# Fitting a nanobody to a helical surface of mixed chemistry

The site on this DUF465 domain-containing protein from Undibacterium poses a problem of mixed chemistry. Its helices display alanines and leucines among charged and polar side chains, so a binder has to cover nonpolar surface without stranding the groups that prefer water.

Target sequence: MDRIASMLPDLIQDLENFQRVLSELAIEEFELRKIESALEARSAHPANFPDLAKKRAQVSALKEAAAHLHSRLSGRIEQRQRDLFDQMPTFH

Starting nanobody (VHH): QVQLVESGGSLVQPGGSLRLSCAASGRTGSILSMGWFRQAPGKEREFVAAIQIITGRTNYADSAKGRFTLSRDNTKNTVYLQMNSLKPDDTAVYYCAAEDRYAGLDNPDYVDYWGQGTQVTVSS

Backbone model:
């Protein structure tokens, strides 16, 4: 119980950071998709988007951060479940 | 709010080394990237180095690559900039920067928190 309660602030912080990273990713990925669709359809030229390489790098970095937070959150949830079950009596 | 406090700026000879520190305090859990910018007299503030807090990945300006190393102490919310092979062109005020929205900090217009700056002077 005490161990589970002491882990809660870190879990909440990871959840908040995950939500912010996912929100940023959604915005940047939508913007990138619009640019790439216009280029594919030849309705725009790469010179119209001088920051395209930077935007691709930004989206890639956000995806990596999201994957790391997802992995950390999965691990924290598993540990909390194990700690709870370890404190419960065994029944037959 | 986040407060950033730099230290370690000094006068050094060309070819010398210096280590800058930046300690973050306050609501530091929301910080997604930390790093360093610098501003020489009469020039615009320019990116030096950043670390993405979640992944630990670092990014360096071309002028810093191979000479400067950014590292982080997660337990103290502190980043360090180790500067080696210093040149007169490295003379500037060095600013710690943090961002709570985006990894890969390299544009001063998107920085959320700035430190006060620490002066580095490279002169014979």
């Amino acid at each position: 119980m005490d161990r589970i309660a002491s882990m809660l602030p870190d879990l909440i912080q990871d959840l908040e950071n995950f939500q912010r990273v996912l929100s940023e990713l959604a915005i940047e990925e939508f913007e990138l998709r619009k640019i790439e669709s216009a280029l594919e359809a030849r309705s725009a030229h790469p010179a119209n988007f001088p920051d395209l390489a930077k935007k691709r790098a930004q989206v890639s970095a956000l995806k990596e951060a999201a994957a790391h937070l997802h992995s950390r959150l999965s691990g924290r949830i598993e540990q909390r479940q194990r700690d709870l079950f370890d404190q419960m009596p065994t029944f037959h | 709010q986040v407060q950033l406090v730099e230290s370690g700026g000094s006068l050094v000879q060309p070819g010398g080394s210096l280590r800058l520190s930046c300690a973050a305090s306050g609501r530091t859990g929301s910080i997604l990237s930390m790093g360093w910018f610098r501003q020489a007299p009469g020039k615009e503030r320019e990116f030096v180095a950043a670390i993405q807090i979640i992944t630990g990945r670092t990014n360096y300006a071309d002028s810093a690559k191979g000479r400067f190393t950014l590292s982080r102490d997660n337990t103290k919310n502190t980043v360090y900039l180790q500067m080696n092979s210093l040149k007169p062109d490295d003379t500037a005020v060095y600013y710690c920067a943090a961002e709570d929205r985006y990894a890969g900090l390299d544009n001063p217009d998107y920085v959320d928190y700035w430190g006060q700056g620490t002066q580095v002077t490279v002169s014979s």

Every structure and binding outcome here comes from prediction, and none has been measured. Numbering runs sequentially along each chain, without an antibody scheme. Target residues are called that, and all others are the binder's. Each variant is built on the best design so far, the baseline, and compared with it.

## G29R/R101L

In CDR1, G29 makes backbone hydrogen bonds to target Q13 and N17, while R101 in CDR3 only grazes target E24. Is G29R/R101L likely to strengthen binding?

No, it probably weakens it, and the pair is dropped. The variant cannot be placed reliably on the target, so its contacts are unknown and either substitution could be responsible.

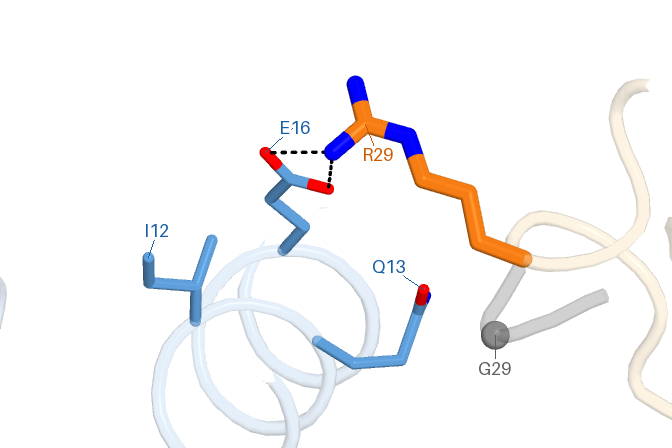
G29R beside target I12, Q13 and E16, with the old side chain in gray, the new one in orange and target residues in blue. Throughout, dashed lines are the polar contacts of just the one model drawn; only those that persist from model to model count as bonds in the text.

## D100R

D100 in CDR3 hydrogen-bonds through its backbone to target R20. Suppose D100R is introduced: what happens to binding?

It likely improves, and D100R joins the baseline. The backbone bond persists, but the new arginine puts a positive charge near target R20, itself positive. These contacts do not explain the gain.

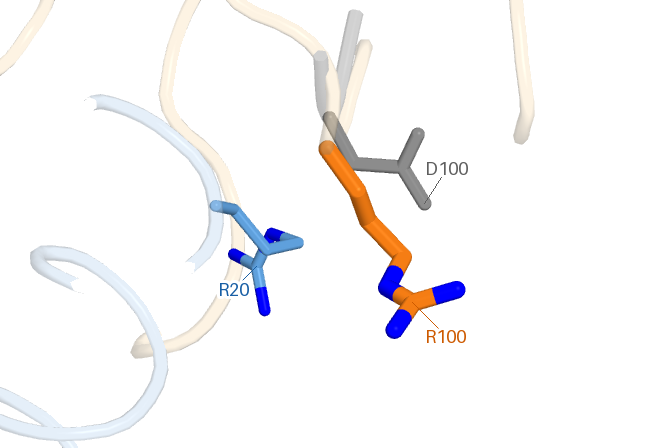
D100R beside target R20.

## T55S/A103Q

T55 in CDR2 rests against target E64, A65 and H68. A103 in CDR3 makes backbone hydrogen bonds to target E24 and Q58 and touches target E24 and L62. Does predicted binding survive T55S/A103Q intact?

No, it weakens, and the baseline stands. No dependable arrangement of the complex emerges. Serine may give up useful packing, or glutamine may be too long and polar beside target L62.

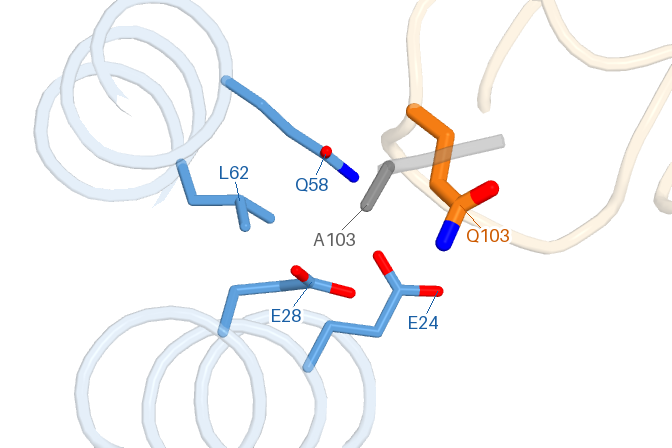
A103Q with target E24, E28, Q58 and L62.

## T55I/Y102L

T55 still lies against target E64, A65 and H68. Y102 in CDR3 covers target A61, L62 and A65, its backbone bonded to target E24. Is T55I/Y102L expected to enhance or reduce affinity?

It is expected to enhance it, and both substitutions are kept. I55 contacts target A61, E64 and A65, while L102 retains the backbone bond and meets target A61 and L62. Aliphatic side chains plausibly suit this patch of alanine and leucine, though the credit cannot be divided.

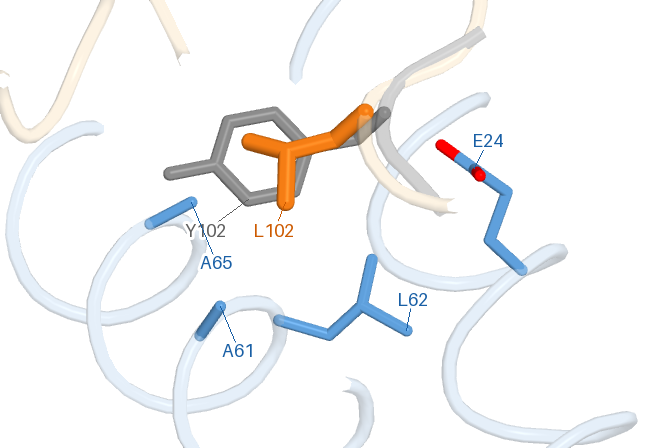
Y102L with target E24, A61, L62 and A65.

## L32M/R57Y/R101Q

L32 in CDR1 touches target N17, and R101 touches target E24. R57 in CDR2 hydrogen-bonds to target S60 and the backbone of target A57, lies on target A61 and forms a salt bridge with target E64. What happens to binding in the L32M/R57Y/R101Q variant?

It likely falls sharply, so none is kept. M32 and Q101 retain their partners. Y57 touches target A61 and hydrogen-bonds to target E64, but lacks arginine's salt bridge and other hydrogen bonds, a plausible cause. Elsewhere, I54 leaves target A65, L102 leaves target A61, and A103 loses its bond to target E24.

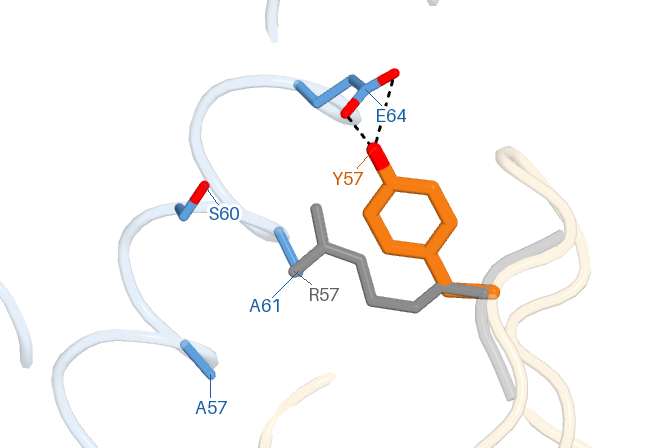
R57Y with target A57, S60, A61 and E64.

## E99N

E99 in CDR3 has no lasting contact with the target. Does E99N do anything to binding at all?

Not really: it is predicted to be neutral and is not adopted here. N99 finds no partner either, suggesting that this charge matters little by itself.

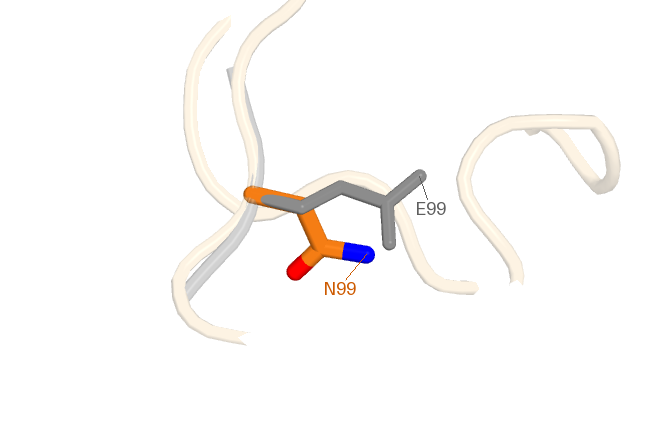
E99N, with no target residue near enough to draw.

## S30L/R57I/D106Y

S30 in CDR1 makes a backbone hydrogen bond to target R20. R57 engages target A57, S60, A61 and E64, and D106 in CDR3 forms a salt bridge with target K54. Is S30L/R57I/D106Y likely to strengthen binding?

No, it probably weakens it greatly, and the baseline stays. The modelled complex is too uncertain to read. Removing the charges that pair with target E64 and K54 may be costly, though S30L could also contribute.

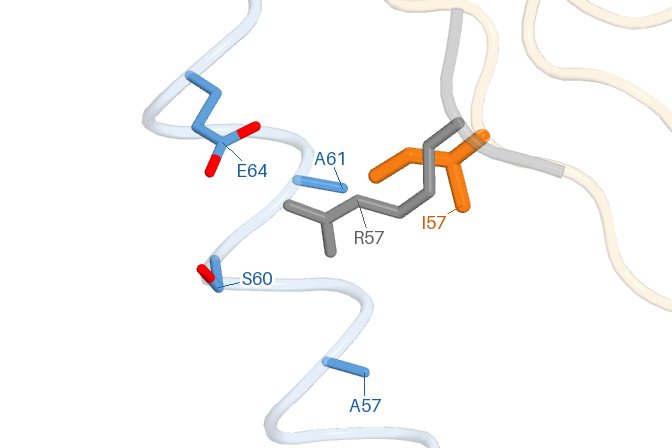
R57I with target A57, S60, A61 and E64.

## G29D/G104Y

The G29 backbone bonds to target N17, and G104 in CDR3 just brushes target Q58. Suppose G29D/G104Y is introduced: how does binding respond?

It probably weakens a great deal, and both glycines stay. D29 keeps the bond and touches target Q13, but sits near the equally negative target D10. Y104 still hardly reaches target Q58. Charge repulsion or the loss of glycine's backbone freedom could account for the drop.

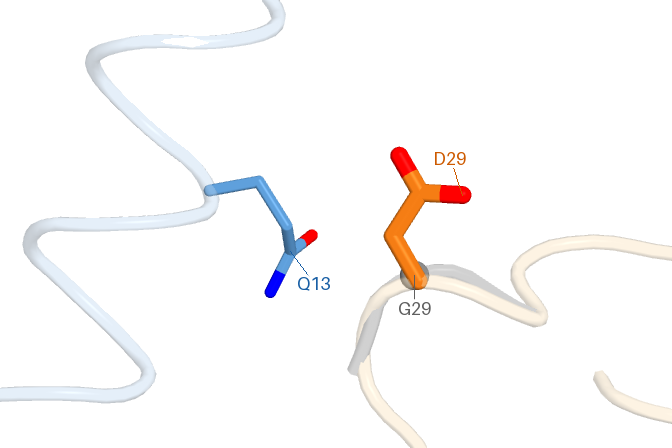
G29D beside target Q13.

## E99N/A103V/N107D

In CDR3, E99 and N107 lack consistent target contacts, while A103 touches target Q58 and L62 and bonds through its backbone to target E24. Does predicted binding survive E99N/A103V/N107D intact?

Yes, and it improves, so all three enter the baseline. V103 keeps alanine's contacts, and N99 and D107 remain unengaged. Valine may fill the space beside target L62 better. E99N alone appears neutral, but an indirect effect of N107D cannot be excluded.

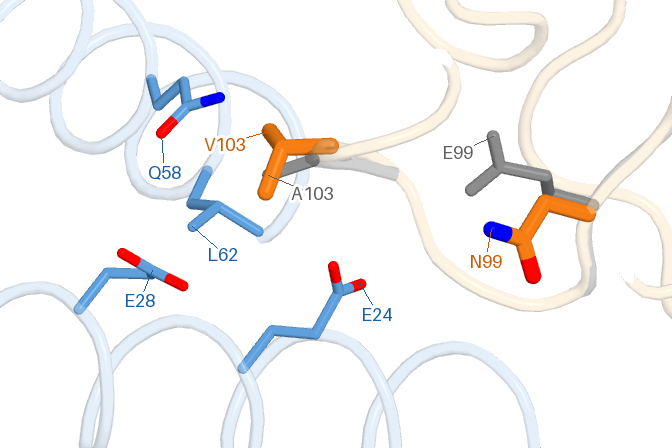
A103V and E99N, with target E24, E28, Q58 and L62.

## V111Y

V111 in CDR3 has no regular partner on the target. Is V111Y expected to raise or lower affinity?

It is expected to lower it, and valine stays. Y111 makes no stable contact either, yet L102 parts from target A61 and A65, and V103 trades its backbone bond to target E24 for simple packing. The larger ring may reshape the loop from a distance.

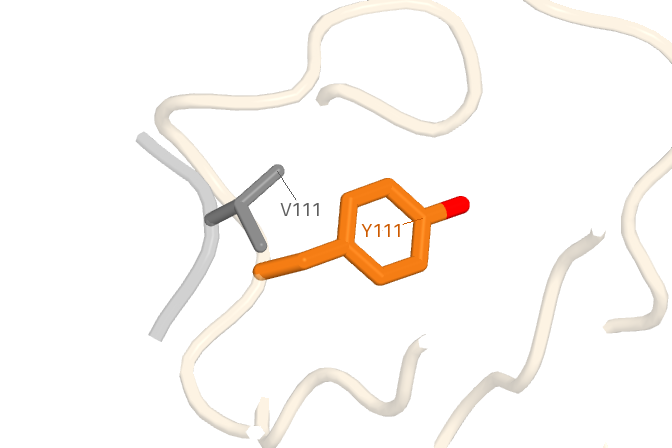
V111Y, with no target residue close enough to show.

## I53L/D109G

Neither I53 in CDR2 nor D109 in CDR3 holds a contact with the target. What happens to binding in the I53L/D109G variant?

It likely stays put, as does the baseline. L53 and G109 are similarly unengaged, which may be why they are tolerated.

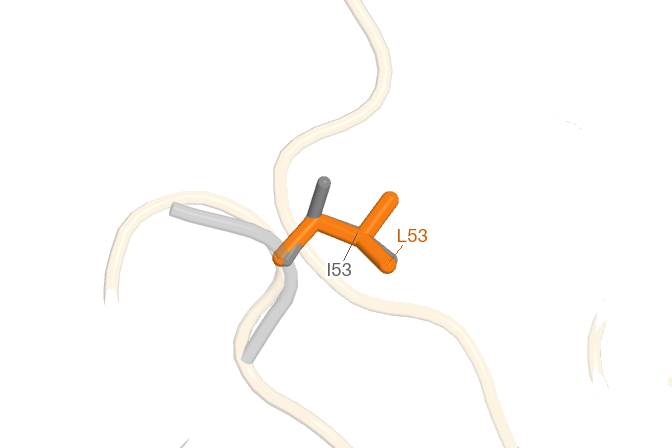
I53L, with no target residue within drawing range.

## D112Q

D112, late in CDR3, makes no persistent target contact. Does D112Q affect binding at all?

Not appreciably, by prediction, and it is set aside. Q112 gains no partner, so the charge here seems dispensable.

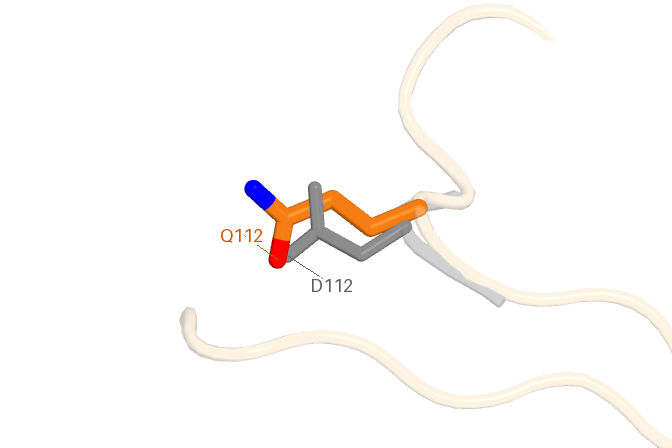
D112Q, with no target residue near enough to appear.

## I54T/R57I

I54 in CDR2 lies across target A65, H68 and L69. R57 hydrogen-bonds to target S60, touches target A61 and pairs with target E64. Is I54T/R57I likely to strengthen binding?

No, it probably weakens it, and neither is kept. T54 reaches only target L69, and I57 only target A61. Reduced nonpolar coverage and lost polar bonds are both plausible causes.

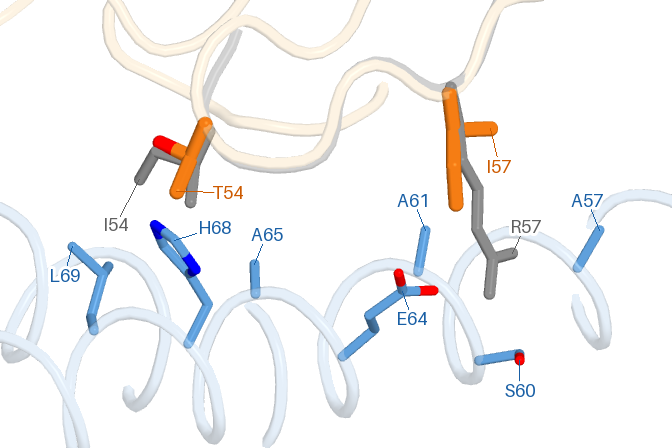
I54T and R57I with target A57, S60, A61, E64, A65, H68 and L69.

## R57S/V103A

R57 engages target S60, A61 and E64. V103 sits against target Q58 and L62, with a backbone bond to target E24. Suppose R57S/V103A is introduced: what becomes of binding?

It probably weakens, leaving the baseline unchanged. S57 has no steady hold on the target. A103 keeps the backbone bond and target Q58 but loses target L62, and L102 slips off target A65. Both replacements seem too short to reach all their former partners.

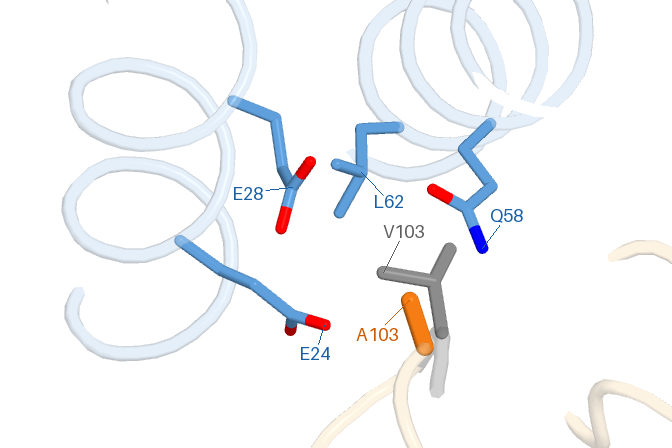
V103A with target E24, E28, Q58 and L62.

## I31L/L102M

I31 in CDR1 has no settled target contact. L102 covers target A61, L62 and A65 and makes a backbone bond to target E24. Does predicted binding survive I31L/L102M intact?

Yes, essentially intact, though the pair is not carried forward. L31 stays unengaged and M102 reproduces leucine's contacts, while R57 loses its bond to target S60. Methionine, also flexible and nonpolar, appears to be an adequate stand-in.

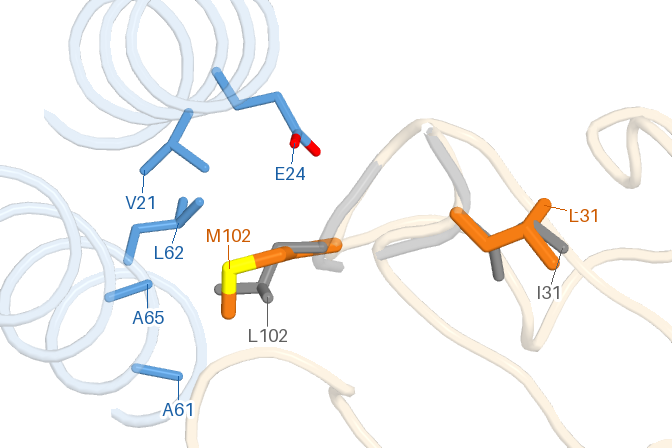
L102M and I31L, with target V21, E24, A61, L62 and A65.

## I55T/R57S/V103A

I55 lies on target A61, E64 and A65, and R57 engages target S60, A61 and E64. V103 meets target E24, Q58 and L62. Is I55T/R57S/V103A expected to enhance or reduce affinity?

It is expected to reduce it severely, and the baseline holds. T55 shifts to target E64, A65 and H68, S57 merely skims target E64, and A103 retains only its backbone bond to target E24. I54 also loses target A65. The drop exceeds that of R57S/V103A, suggesting that isoleucine at 55 helps when those two positions are trimmed.

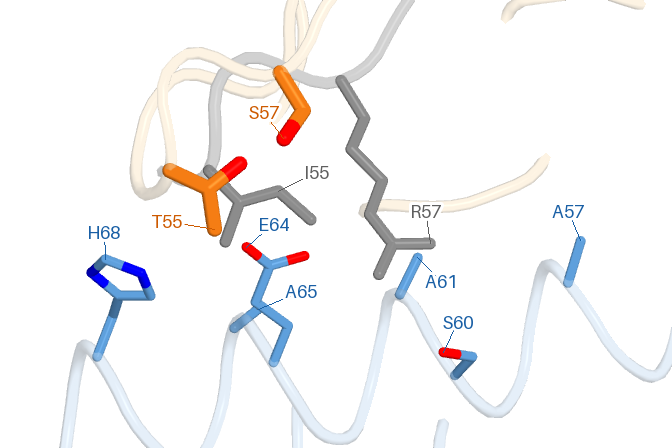
I55T and R57S with target A57, S60, A61, E64, A65 and H68.

## S30Y/I55L/R101G

The S30 backbone bonds to target R20, I55 covers target A61, E64 and A65, and R101 leans on target E24. What happens to binding in the S30Y/I55L/R101G variant?

It likely drops steeply, and the variant is discarded. With no trustworthy placement on the target, there are no contacts to explain why. Tyrosine might crowd CDR1, leucine might fit differently, or glycine might loosen CDR3.

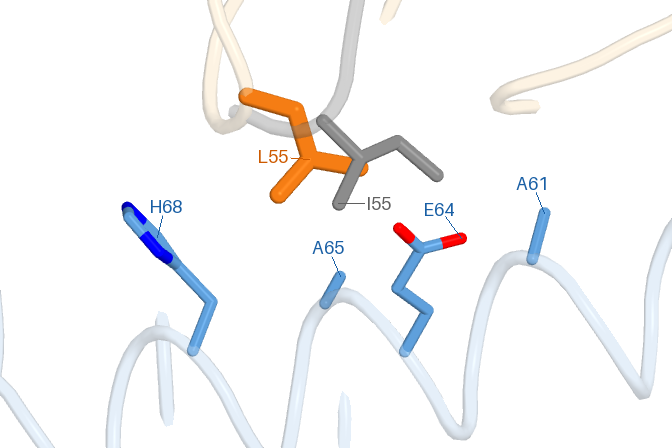
I55L with target A61, E64, A65 and H68.

## I55T/R101K

I55 again starts against target A61, E64 and A65, and R101 against target E24. Does I55T/R101K do anything to binding at all?

Not really: the computed outcome is neutral, and the baseline remains. T55 keeps target E64 and A65 but loses target A61, while K101 preserves the positive charge and the contact with target E24. Threonine seems tolerable with R57 and V103 present, although lysine could be masking a cost.

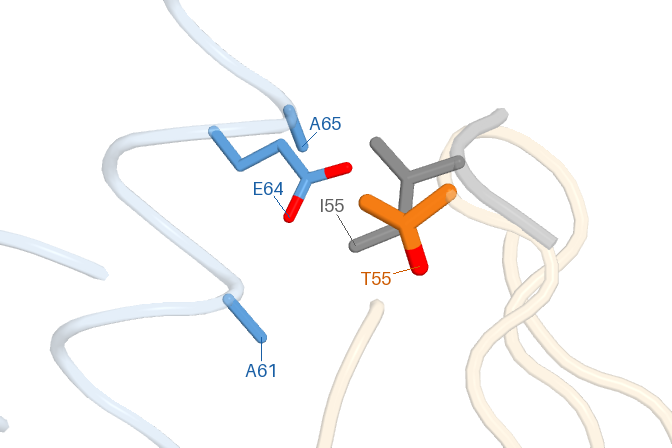
I55T with target A61, E64 and A65.

## D100R/T55I/Y102L/E99N/A103V/N107D

The best design overall carries these six substitutions. Its predicted binding is far better than that of the starting nanobody, and its modelled interface is moderately confident.

Final sequence: QVQLVESGGSLVQPGGSLRLSCAASGRTGSILSMGWFRQAPGKEREFVAAIQIIIGRTNYADSAKGRFTLSRDNTKNTVYLQMNSLKPDDTAVYYCAANRRLVGLDDPDYVDYWGQGTQVTVSS

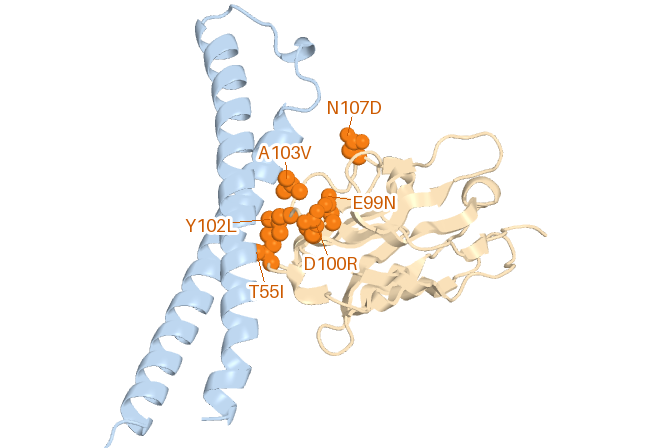
The whole final complex, with the target in pale blue, the binder in pale orange and side chains that differ from the start as orange spheres.

## What this target wants from a binder

The predictions favor aliphatic side chains over target A61, L62, A65 and L69, supplied by I54, I55, L102 and V103. Methionine appears acceptable at 102, as does threonine at 55 in an otherwise well-preserved interface. Beside this patch, they favor arginine at 57, paired with target E64. Every variant replacing it fares worse, although none changes it alone. D106 provides another salt bridge, to target K54.

Backbone hydrogen bonds hold the other part of the site: G29 to target Q13 and N17, S30 and R100 to target R20, and L102 and V103 to target E24. Arginine is favored over aspartate at 100 for reasons the contacts leave open, and a long, positive side chain seems to suit 101.

The predictions argue against removing the salt bridges, shrinking several packing side chains together, or adding bulk at 29 and 30, though this evidence comes from combined substitutions. They also disfavor tyrosine at 111, which appears to disturb the CDR3 contacts without engaging the target itself.